Engineer: The target is the bacterial Holliday junction branch migration complex subunit RuvB: MTAPLRDRFGMTYHLNFYELDDVEQIVNRSARILNIDIDDETAIEIAKRSRRTPRIANRLLKRVRDYCQVRGDGKINNDHCFNAFEMLEVDETGLDSIDRKILEIIIDKFNGGPVGLNTIAAATGEDISTIEDVYEPYLIQLGFLDRTPRAGEISLKLKVHKVENPLSSRTK

The starting nanobody, numbered sequentially along its chain, is: QVQLQESGGGLVQAGGSLRLSCAASGSIENFDRVGWYRQAPGKQREFVAISAAKLTLYAGSVKGRFTISRDNAKNTVYLQMNSLEPEDTAVYYCNVYVQQQEYWGQGTQVTVSA

Computed backbone of the complex, before any changes:
């Protein structure tokens, strides 16, 4: 499920993925509230790595700010922002070290799944709500994981397509 | 649209090595996620290796023997396969994500004889 445009009917729905423009606006608003000096270019780069999610965007903004206060003059510019992403181990698609740990556990301990989210939460030391609300939805959206028919259970995505037509999977 | 062409498959004796290549057509400056999957006769397609930015993952059965890599300038993904075993016999497929769209190659056959 992709993040929705702002819903005129006020209905809030699963995964709550926002458009990049909306996440950028959230970053800019949060920076103003927090008295963080940020330019538009940097706000976009934070938004790109925010998993289309306002809570993640706000957290990332604060972590980037904290990095810049230690390493620089406190101003968030593109160079400091990218250095912060490197130190925080957040890649250009927004995956972080917990995403990687989840995937490694599924592969190494569960042979690619299937596995319950409670088991993943226990194995990672993360709250199950964080796994369910933050990590699972985005890893599914990026094609790393699938839900099984059993609720609360996931597996590594094994894309089984008919061999004769793998390049057209986007149209079928 | 991205087209992918695998090459480098063939027949090899157990203990041998092969290097698979996956050349992408068109102008692809950045792959978001690249990977290799394989399908043995009569079995479901299974995960072999994935690389995304700084993340590299391998199936347990190939960890330590296979290495995924990529050359973004050449739009090419590689799978170096060492210490091959007969159980590695399969059609190997390249898979990429570009801008959240998934693309697959046609596959290349790898056959490992005892």
């Amino acid at each position: 499920m992709t993040a929705p445009l702002r819903d005129r009917f006020g209905m809030t729905y699963h995964l709550n993925f926002y458009e990049l423009d909306d996440v950028e606006q959230i970053v800019n608003r949060s920076a103003r509230i927090l008295n963080i000096d940020i330019d538009d270019e940097t706000a976009i780069e934070i938004a790109k790595r925010s998993r289309r999610t306002p809570r993640i965007a706000n957290r990332l903004l604060k972590r980037v700010r904290d990095y810049c206060q230690v390493r620089g003059d406190g101003k968030i510019n593109n160079d400091h922002c990218f250095n912060a992403f490197e130190m925080l181990e957040v890649d250009e698609t927004g995956l972080d070290s917990i995403d990687r740990k989840i995937l490694e556990i599924i592969i190494d301990k569960f042979n690619g799944g299937p596995v319950g989210l409670n088991t993943i939460a226990a194995a990672t030391g993360e709250d199950i709500s964080t796994i369910e609300d933050v990590y699972e939805p985005y890893l599914i959206q990026l094609g790393f994981l699938d839900r099984t028919p059993r609720a609360g259970e996931i597996s590594l995505k094994l894309k089984v397509h008919k061999v004769e037509n793998p390049l057209s999977s986007r149209t079928k | 649209q991205v087209q992918l062409q695998e090459s480098g498959g063939g027949l090899v004796q157990a203990g041998g090595s092969l290097r698979l290549s996956c050349a992408a057509s068109g102008s692809i400056e950045n792959f978001d996620r690249v990977g290799w999957y394989r399908q043995a006769p009569g079995k479901q397609r299974e995960f072999v290796a994935i690389s995304a930015a700084k993340l590299t993952l391998y199936a347990g059965s190939v960890k330590g023997r296979f290495t995924i890599s990529r050359d973004n300038a050449k739009n090419t993904v590689y799978l170096q396969m060492n210490s091959l075993e007969p159980e590695d016999t399969a059609v190997y497929y390249c898979n990429v994500y570009v801008q959240q769209q998934e693309y697959w190659g046609q596959g290349t056959q790898v056959t490992v004889s005892a």

Analyst: All structures and binding effects here are computed predictions, and none is a measurement.

Engineer: Is Y103A, in the binder's CDR3, a favourable swap for binding?

Analyst: It's predicted to be about neutral. Neither tyrosine nor alanine holds a steady contact with the target here, so the ring seems dispensable. The starting design remains the incumbent.

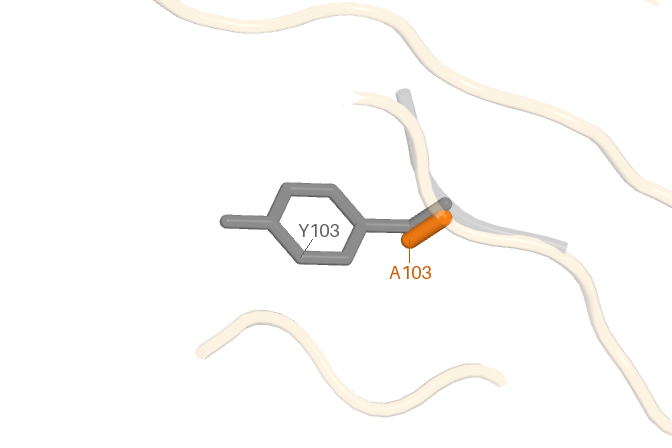
Y103A, with no target residue near enough to draw; close-ups show old side chains gray, new ones orange and target residues blue. Each close-up shows one of several predicted models, with close polar atoms joined by dashes; the text follows the consensus of the predictions, so the two can differ.

Engineer: Is binding worse or better with E102D, next door?

Analyst: Better, as modelled. Glu102 only grazes the target's Lys159 and His161, whereas Asp102 forms a salt bridge with its Lys157. The pose shifts, and the binder's Tyr97 gains a hydrogen bond to the target's Gln141 backbone. The charge is unchanged, so the shorter side chain probably places it better. This becomes the incumbent.

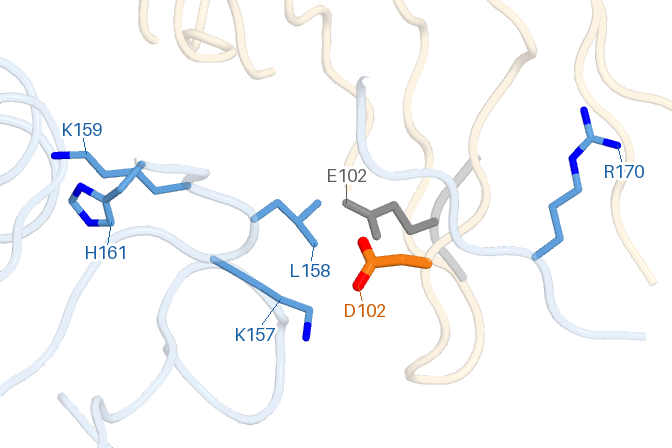
E102D with target residues Lys157, Lys159 and His161.

Engineer: Do R33W in CDR1 and A53H in CDR2 give the target a stronger partner than the incumbent?

Analyst: No, a weaker one is predicted. Arg33 hydrogen-bonds to the target's Gly143 backbone and lies against its Phe144. In a shifted pose, Trp33 touches both but bonds to the Leu142 backbone instead. His53 keeps alanine's contact with the target's Glu92, adding a hydrogen bond to it and contact with Thr93. Losing arginine's bond may outweigh those gains, but the swaps can't be separated.

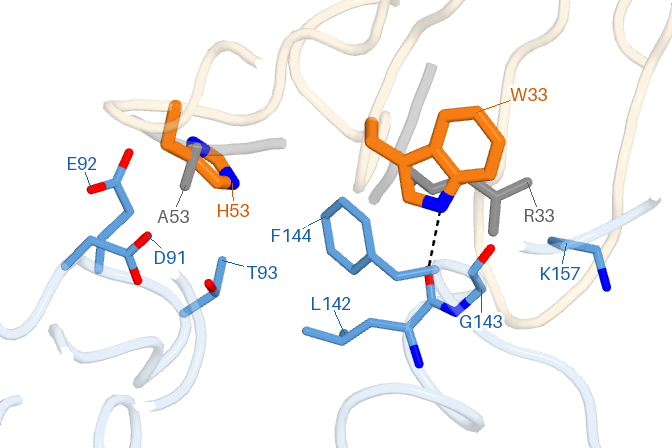
R33W and A53H with target residues Glu92, Thr93, Leu142, Gly143 and Phe144.

Engineer: Is the design with L57Y in CDR2 and Q101K in CDR3 going to bind worse?

Analyst: Yes, worse in the model. Leu57 rests on the target's helical Leu103 and Ile107. Tyr57 keeps both and reaches Glu104, while neither residue at binder position 101 makes lasting contact. The pose moves, bringing the binder's Tyr93 against the target's Leu167. These contacts don't explain the drop.

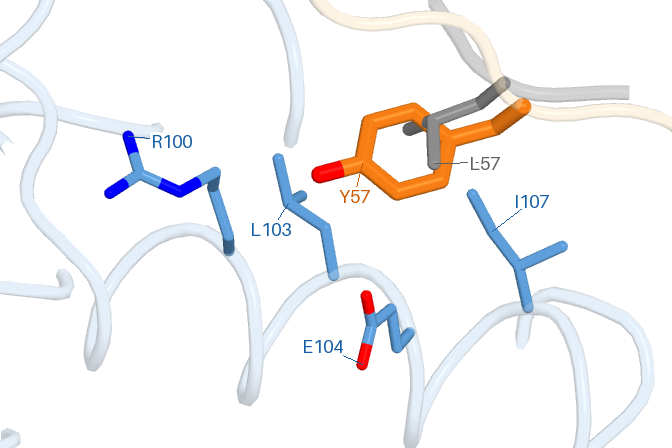
L57Y with target residues Leu103, Glu104 and Ile107.

Engineer: Would L57Y hurt when paired with Y97W in CDR3?

Analyst: Yes, it's predicted to hurt. Trp97 keeps tyrosine's interactions, adding a hydrogen bond to the target's Leu142 backbone and contact with Lys157. Tyr57 now reaches the target's Phe144, but the binder's Leu55 loses that ring as the pose shifts. Both designs with Tyr57 fall behind, hinting that leucine fits the hydrophobic helix face better, though neither isolates it.

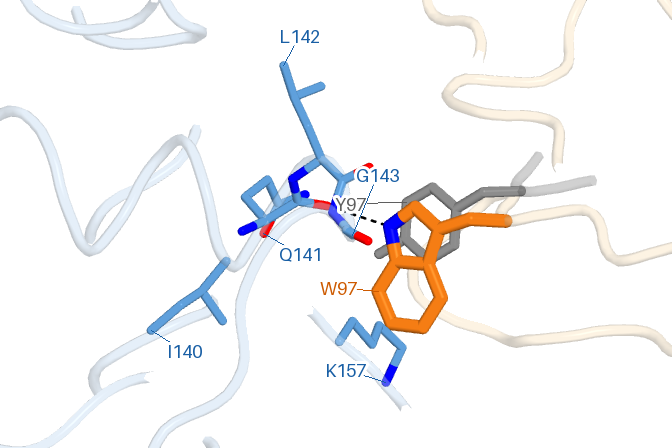
Y97W with target residues Gln141, Leu142, Gly143 and Lys157.

Engineer: Assume R33F and Y103N are introduced. Is binding predicted to drop?

Analyst: Yes, sharply, and no reliable pose emerges. Binder position 103 has already tolerated alanine, so suspicion falls on Phe33, whose side chain cannot donate arginine's hydrogen bond to the target's Gly143. That remains an inference.

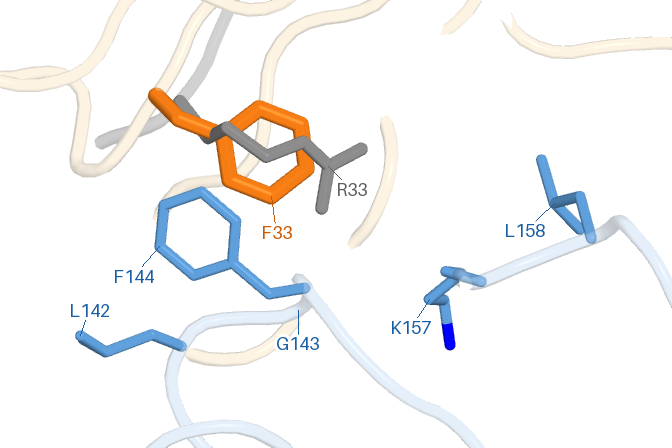
R33F with target residues Leu142, Gly143 and Phe144.

Engineer: Are I50F and K54R, both in CDR2, favourable?

Analyst: Yes, the prediction is favourable. Ile50 touches the target's Phe144, while the larger Phe50 spans both Phe144 and Leu156. Lys54 pairs with the target's Glu86, whereas arginine's broader charged group bridges Glu86 and Glu92 and touches Asp91. The binder's framework Tyr37 also gains a hydrogen bond to the target's Lys157 backbone and contact with Leu158. Either swap could be responsible, and both join the incumbent.

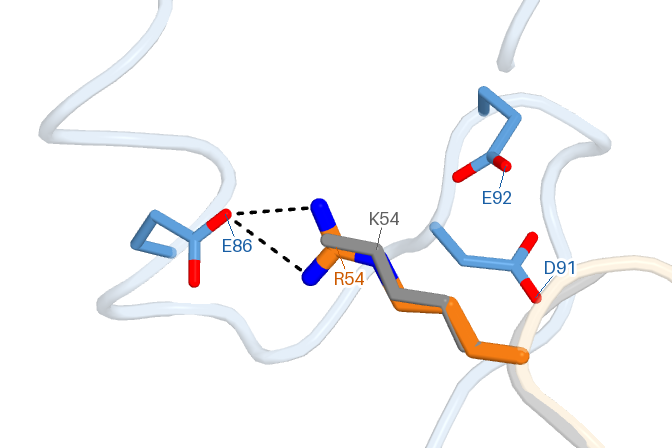
K54R with target residues Glu86, Asp91 and Glu92.

Engineer: Is binding worse or better with D32P in CDR1 and Y97F?

Analyst: The model says better. Pro32 touches the target's Leu142 as aspartate does, and Phe97 keeps tyrosine's contacts with Leu142, Gly143 and Lys157. The binder's Gln100 moves its hydrogen bond to the backbone of the target's Gln141, and Ala53 loses the target's Thr93. So little changes that the cause is unclear; less polarity beside a leucine, or a stiffer loop, may help. Both swaps are carried forward.

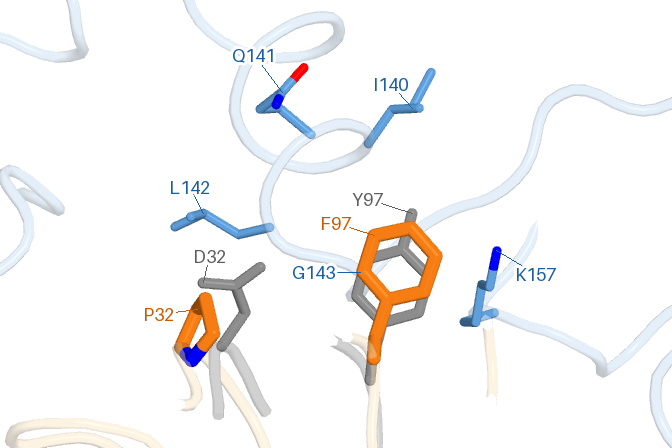
D32P and Y97F with target residues Gln141, Leu142, Gly143 and Lys157.

Engineer: Do V34I, in CDR1, and A52M, in CDR2, make a stronger partner?

Analyst: Yes, a stronger one is expected. Ala52 reaches only the target's Phe144, while the long, flexible Met52 also covers Thr93 and Leu142. Binder position 34 has no stable target contact either way. The pose adjusts, setting the binder's Phe31 against the target's Glu92 and Thr93, while Pro32 leaves Leu142 and Arg54 leaves Asp91. Methionine filling space is plausible, although Ile34 could act indirectly. This is the new incumbent.

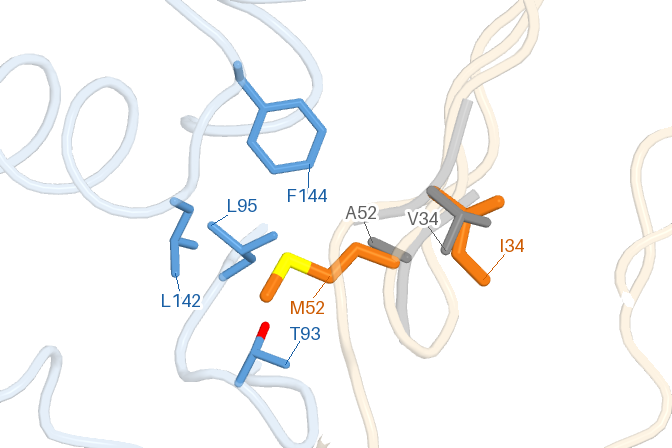
A52M and V34I with target residues Thr93, Leu142 and Phe144.

Engineer: Is the design with F31L in CDR1 and R54Q going to bind worse?

Analyst: No, about equally by prediction. Leu31 preserves phenylalanine's contacts with the target's Glu92 and Thr93, but neutral Gln54 gives up both salt bridges. The binder's Arg45 and Ala53 pick up the target's His161 and Glu92, respectively. Either the bridges contribute little or the other changes compensate. The incumbent stays.

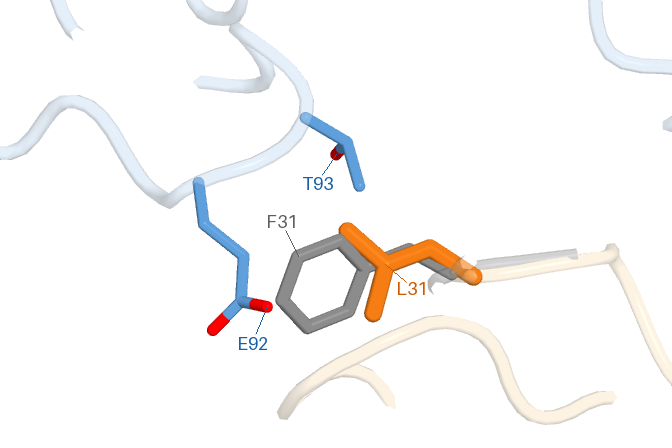
F31L with target residues Glu92 and Thr93.

Engineer: Would F50A hurt how the binder sticks?

Analyst: Yes, it's predicted to hurt. Phe50 covers the target's Phe144 and Leu156, while alanine scarcely reaches Phe144. The binder's Leu55 gains contact with the target's Leu95, apparently too little to compensate. This lone swap supports a large hydrophobic side chain at 50.

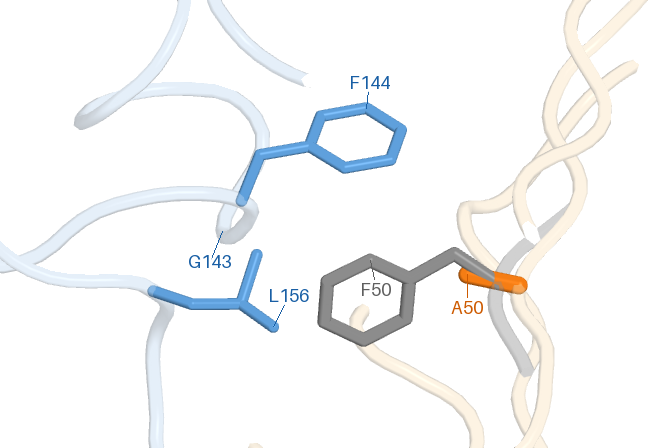
F50A with target residues Phe144 and Leu156.

Engineer: Assume R33P goes in. Is binding predicted to drop?

Analyst: Yes, by a large margin. Proline loses both the hydrogen bond to the target's Gly143 and the packing against Phe144, merely brushing Leu142 in a shifted pose. This isolates binder position 33, although proline may also distort the backbone, especially following Pro32.

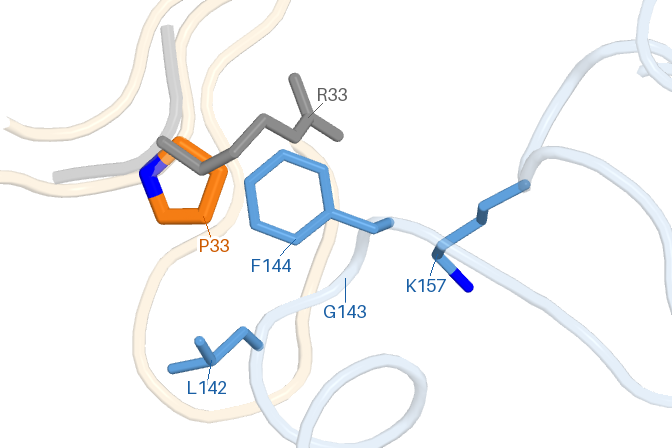
R33P with target residues Leu142, Gly143 and Phe144.

Engineer: Are F50Y and R54K favourable together?

Analyst: No, they're modelled as unfavourable. Tyr50 keeps the target's Phe144 and hydrogen-bonds to its Lys157 backbone, but loses Leu156. Lys54 sustains neither salt bridge, and the binder's Phe31 loses the target's Thr93. Since the design with Gln54 holds level without those bridges, the hydroxyl on a hydrophobic patch is the likelier cost, though that is unproven.

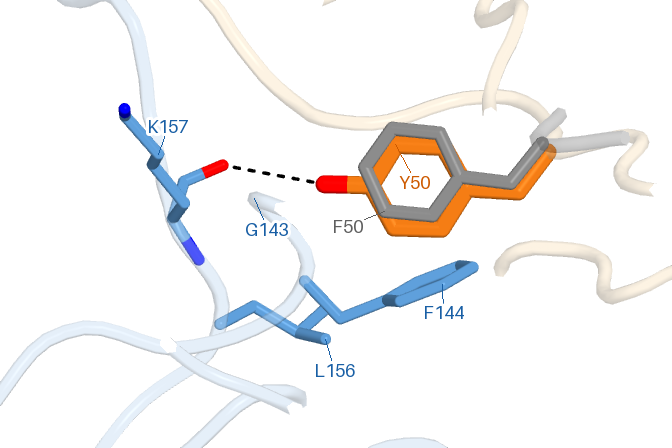
F50Y with target residues Phe144, Leu156 and Lys157.

Engineer: Is binding worse or better with L55R in CDR2?

Analyst: Worse, as computed. Leu55 lies against the target's Arg100 and Phe144. Arg55 gains a salt bridge with Glu104, but leaves Phe144 and puts positive charge beside Arg100. The pose shifts, pulling the binder's Phe31 off the target's Glu92 and Thr93, though Pro32 gains contacts. Repulsion and lost hydrophobic packing probably outweigh the new bridge.

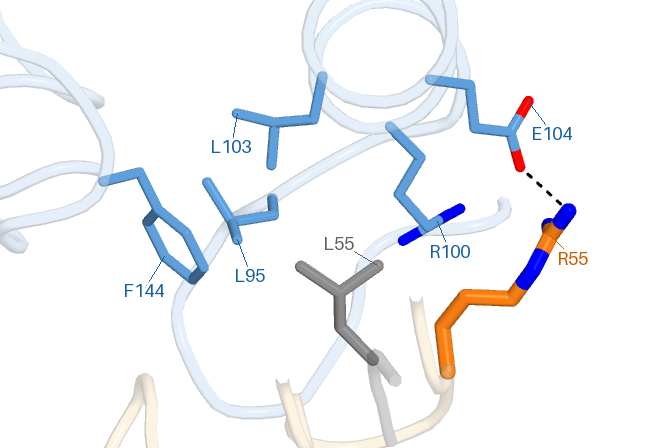
L55R with target residues Arg100, Glu104 and Phe144.

Engineer: Do F31Y and R33T give the target a stronger partner?

Analyst: No, a far weaker one is predicted. Tyr31 retains the contacts with the target's Glu92 and Thr93. Thr33 still touches its Phe144 but, like tryptophan, bonds to the Leu142 backbone instead of Gly143, and the pose moves. That suggests a neighbouring backbone bond is no substitute, although Tyr31 may share the cost.

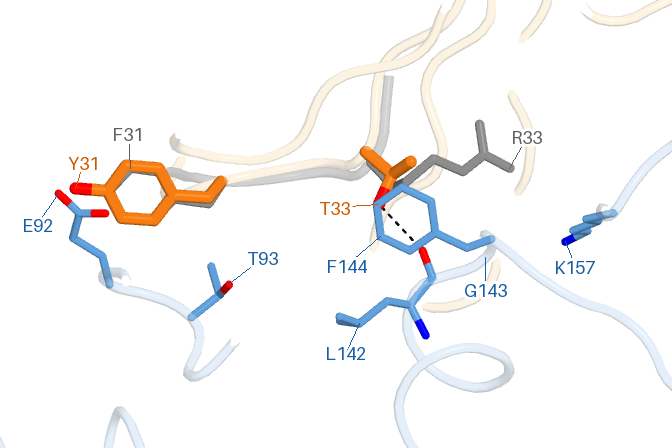
F31Y and R33T with target residues Glu92, Thr93, Leu142, Gly143 and Phe144.

Engineer: Is the design with F31Y and M52Y going to bind worse?

Analyst: Yes, worse is expected. Tyr52 keeps methionine's contacts and adds the target's Leu95, but Tyr31 has no steady hold on the target, and the binder's Arg54 loses its bridge to Glu86. A rigid ring at 52 may crowd its neighbours, though either swap could be responsible.

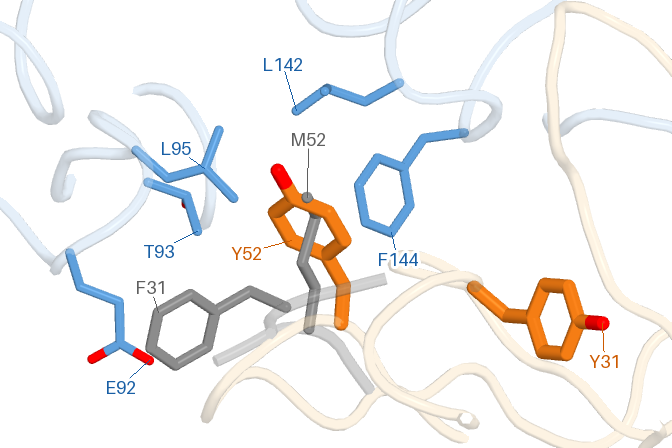
F31Y and M52Y with target residues Glu92, Thr93, Leu95, Leu142 and Phe144.

Engineer: Would F50G with L55R hurt?

Analyst: Yes, it's predicted to hurt badly, leaving no dependable pose to read contacts from. The incumbent's Phe50 and Leu55 both lie against the target's Phe144. Ala50 and Arg55 each weaken predicted binding alone, so this design plausibly strips too much hydrophobic cover from that ring.

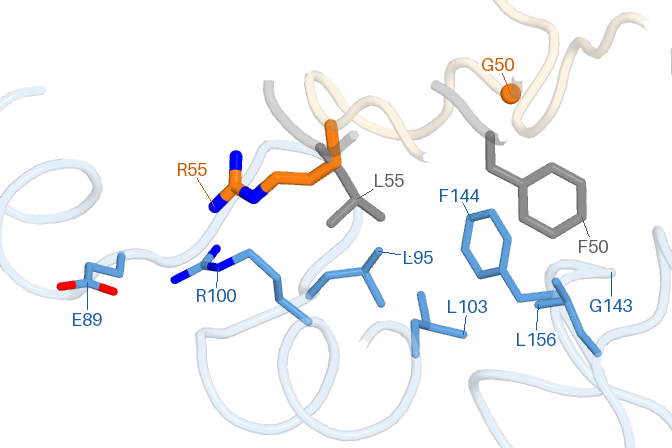
F50G and L55R with target residues Arg100, Phe144 and Leu156.

Engineer: Assume R33K is introduced with Y58K in CDR2. Is binding predicted to drop?

Analyst: Yes, steeply. Lys33 keeps the charge and touches the target's Gly143 and Phe144, but lacks the hydrogen bond. Binder position 58 only skims the target's Ile107 and Asp108 with either residue, and the binder's Phe31 loses Glu92 and Thr93. Charge alone seems insufficient at 33, although Lys58 could contribute to the loss.

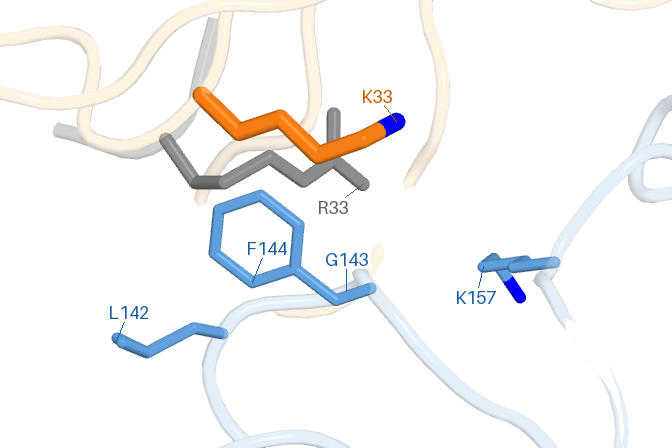
R33K with target residues Gly143 and Phe144.

Engineer: Which design comes out best overall?

Analyst: The incumbent carrying D32P, V34I, I50F, A52M, K54R, Y97F and E102D. It has a confidently modelled interface and is predicted to bind far better than the start: QVQLQESGGGLVQAGGSLRLSCAASGSIENFPRIGWYRQAPGKQREFVAFSMARLTLYAGSVKGRFTISRDNAKNTVYLQMNSLEPEDTAVYYCNVFVQQQDYWGQGTQVTVSA

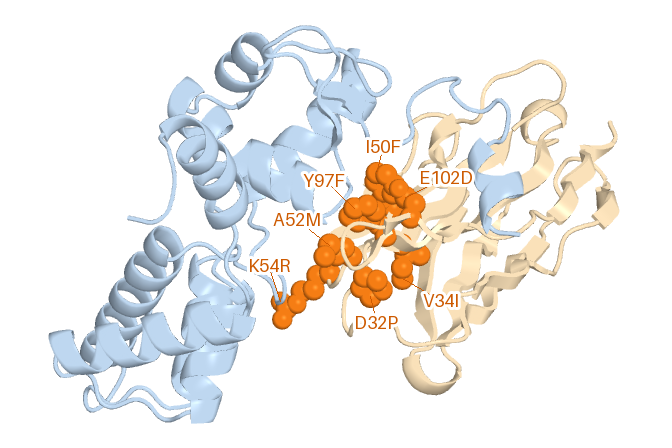
The final complex, with the target pale blue, the binder pale orange and side chains that differ from the start as orange spheres.

Engineer: What does this target want from a binder?

Analyst: The predictions favour hydrophobic cover around the target's Leu142, Gly143 and Phe144 loop and nearby Leu156: phenylalanine at binder position 50, methionine at 52, leucine at 55 and phenylalanine at 97. The binder's Leu57 and framework Phe47 extend that cover to the target's Ile107. The support for Met52 and Phe97 comes only from paired swaps.

They also favour arginine at 33, since no replacement shows its hydrogen bond to the target's Gly143 and every design without it fares worse. Aspartate at 102 suits the target's Lys157. Arg54 complements the target's Glu86 and Glu92 but appears less essential, and binder position 103 tolerates alanine.

The predictions argue against shrinking position 50, placing positive charge at 55 beside the target's Arg100 and, more tentatively, putting tyrosine at 31, 50, 52 or 57. Extra contacts alone don't reliably improve predicted binding, especially when existing ones are displaced.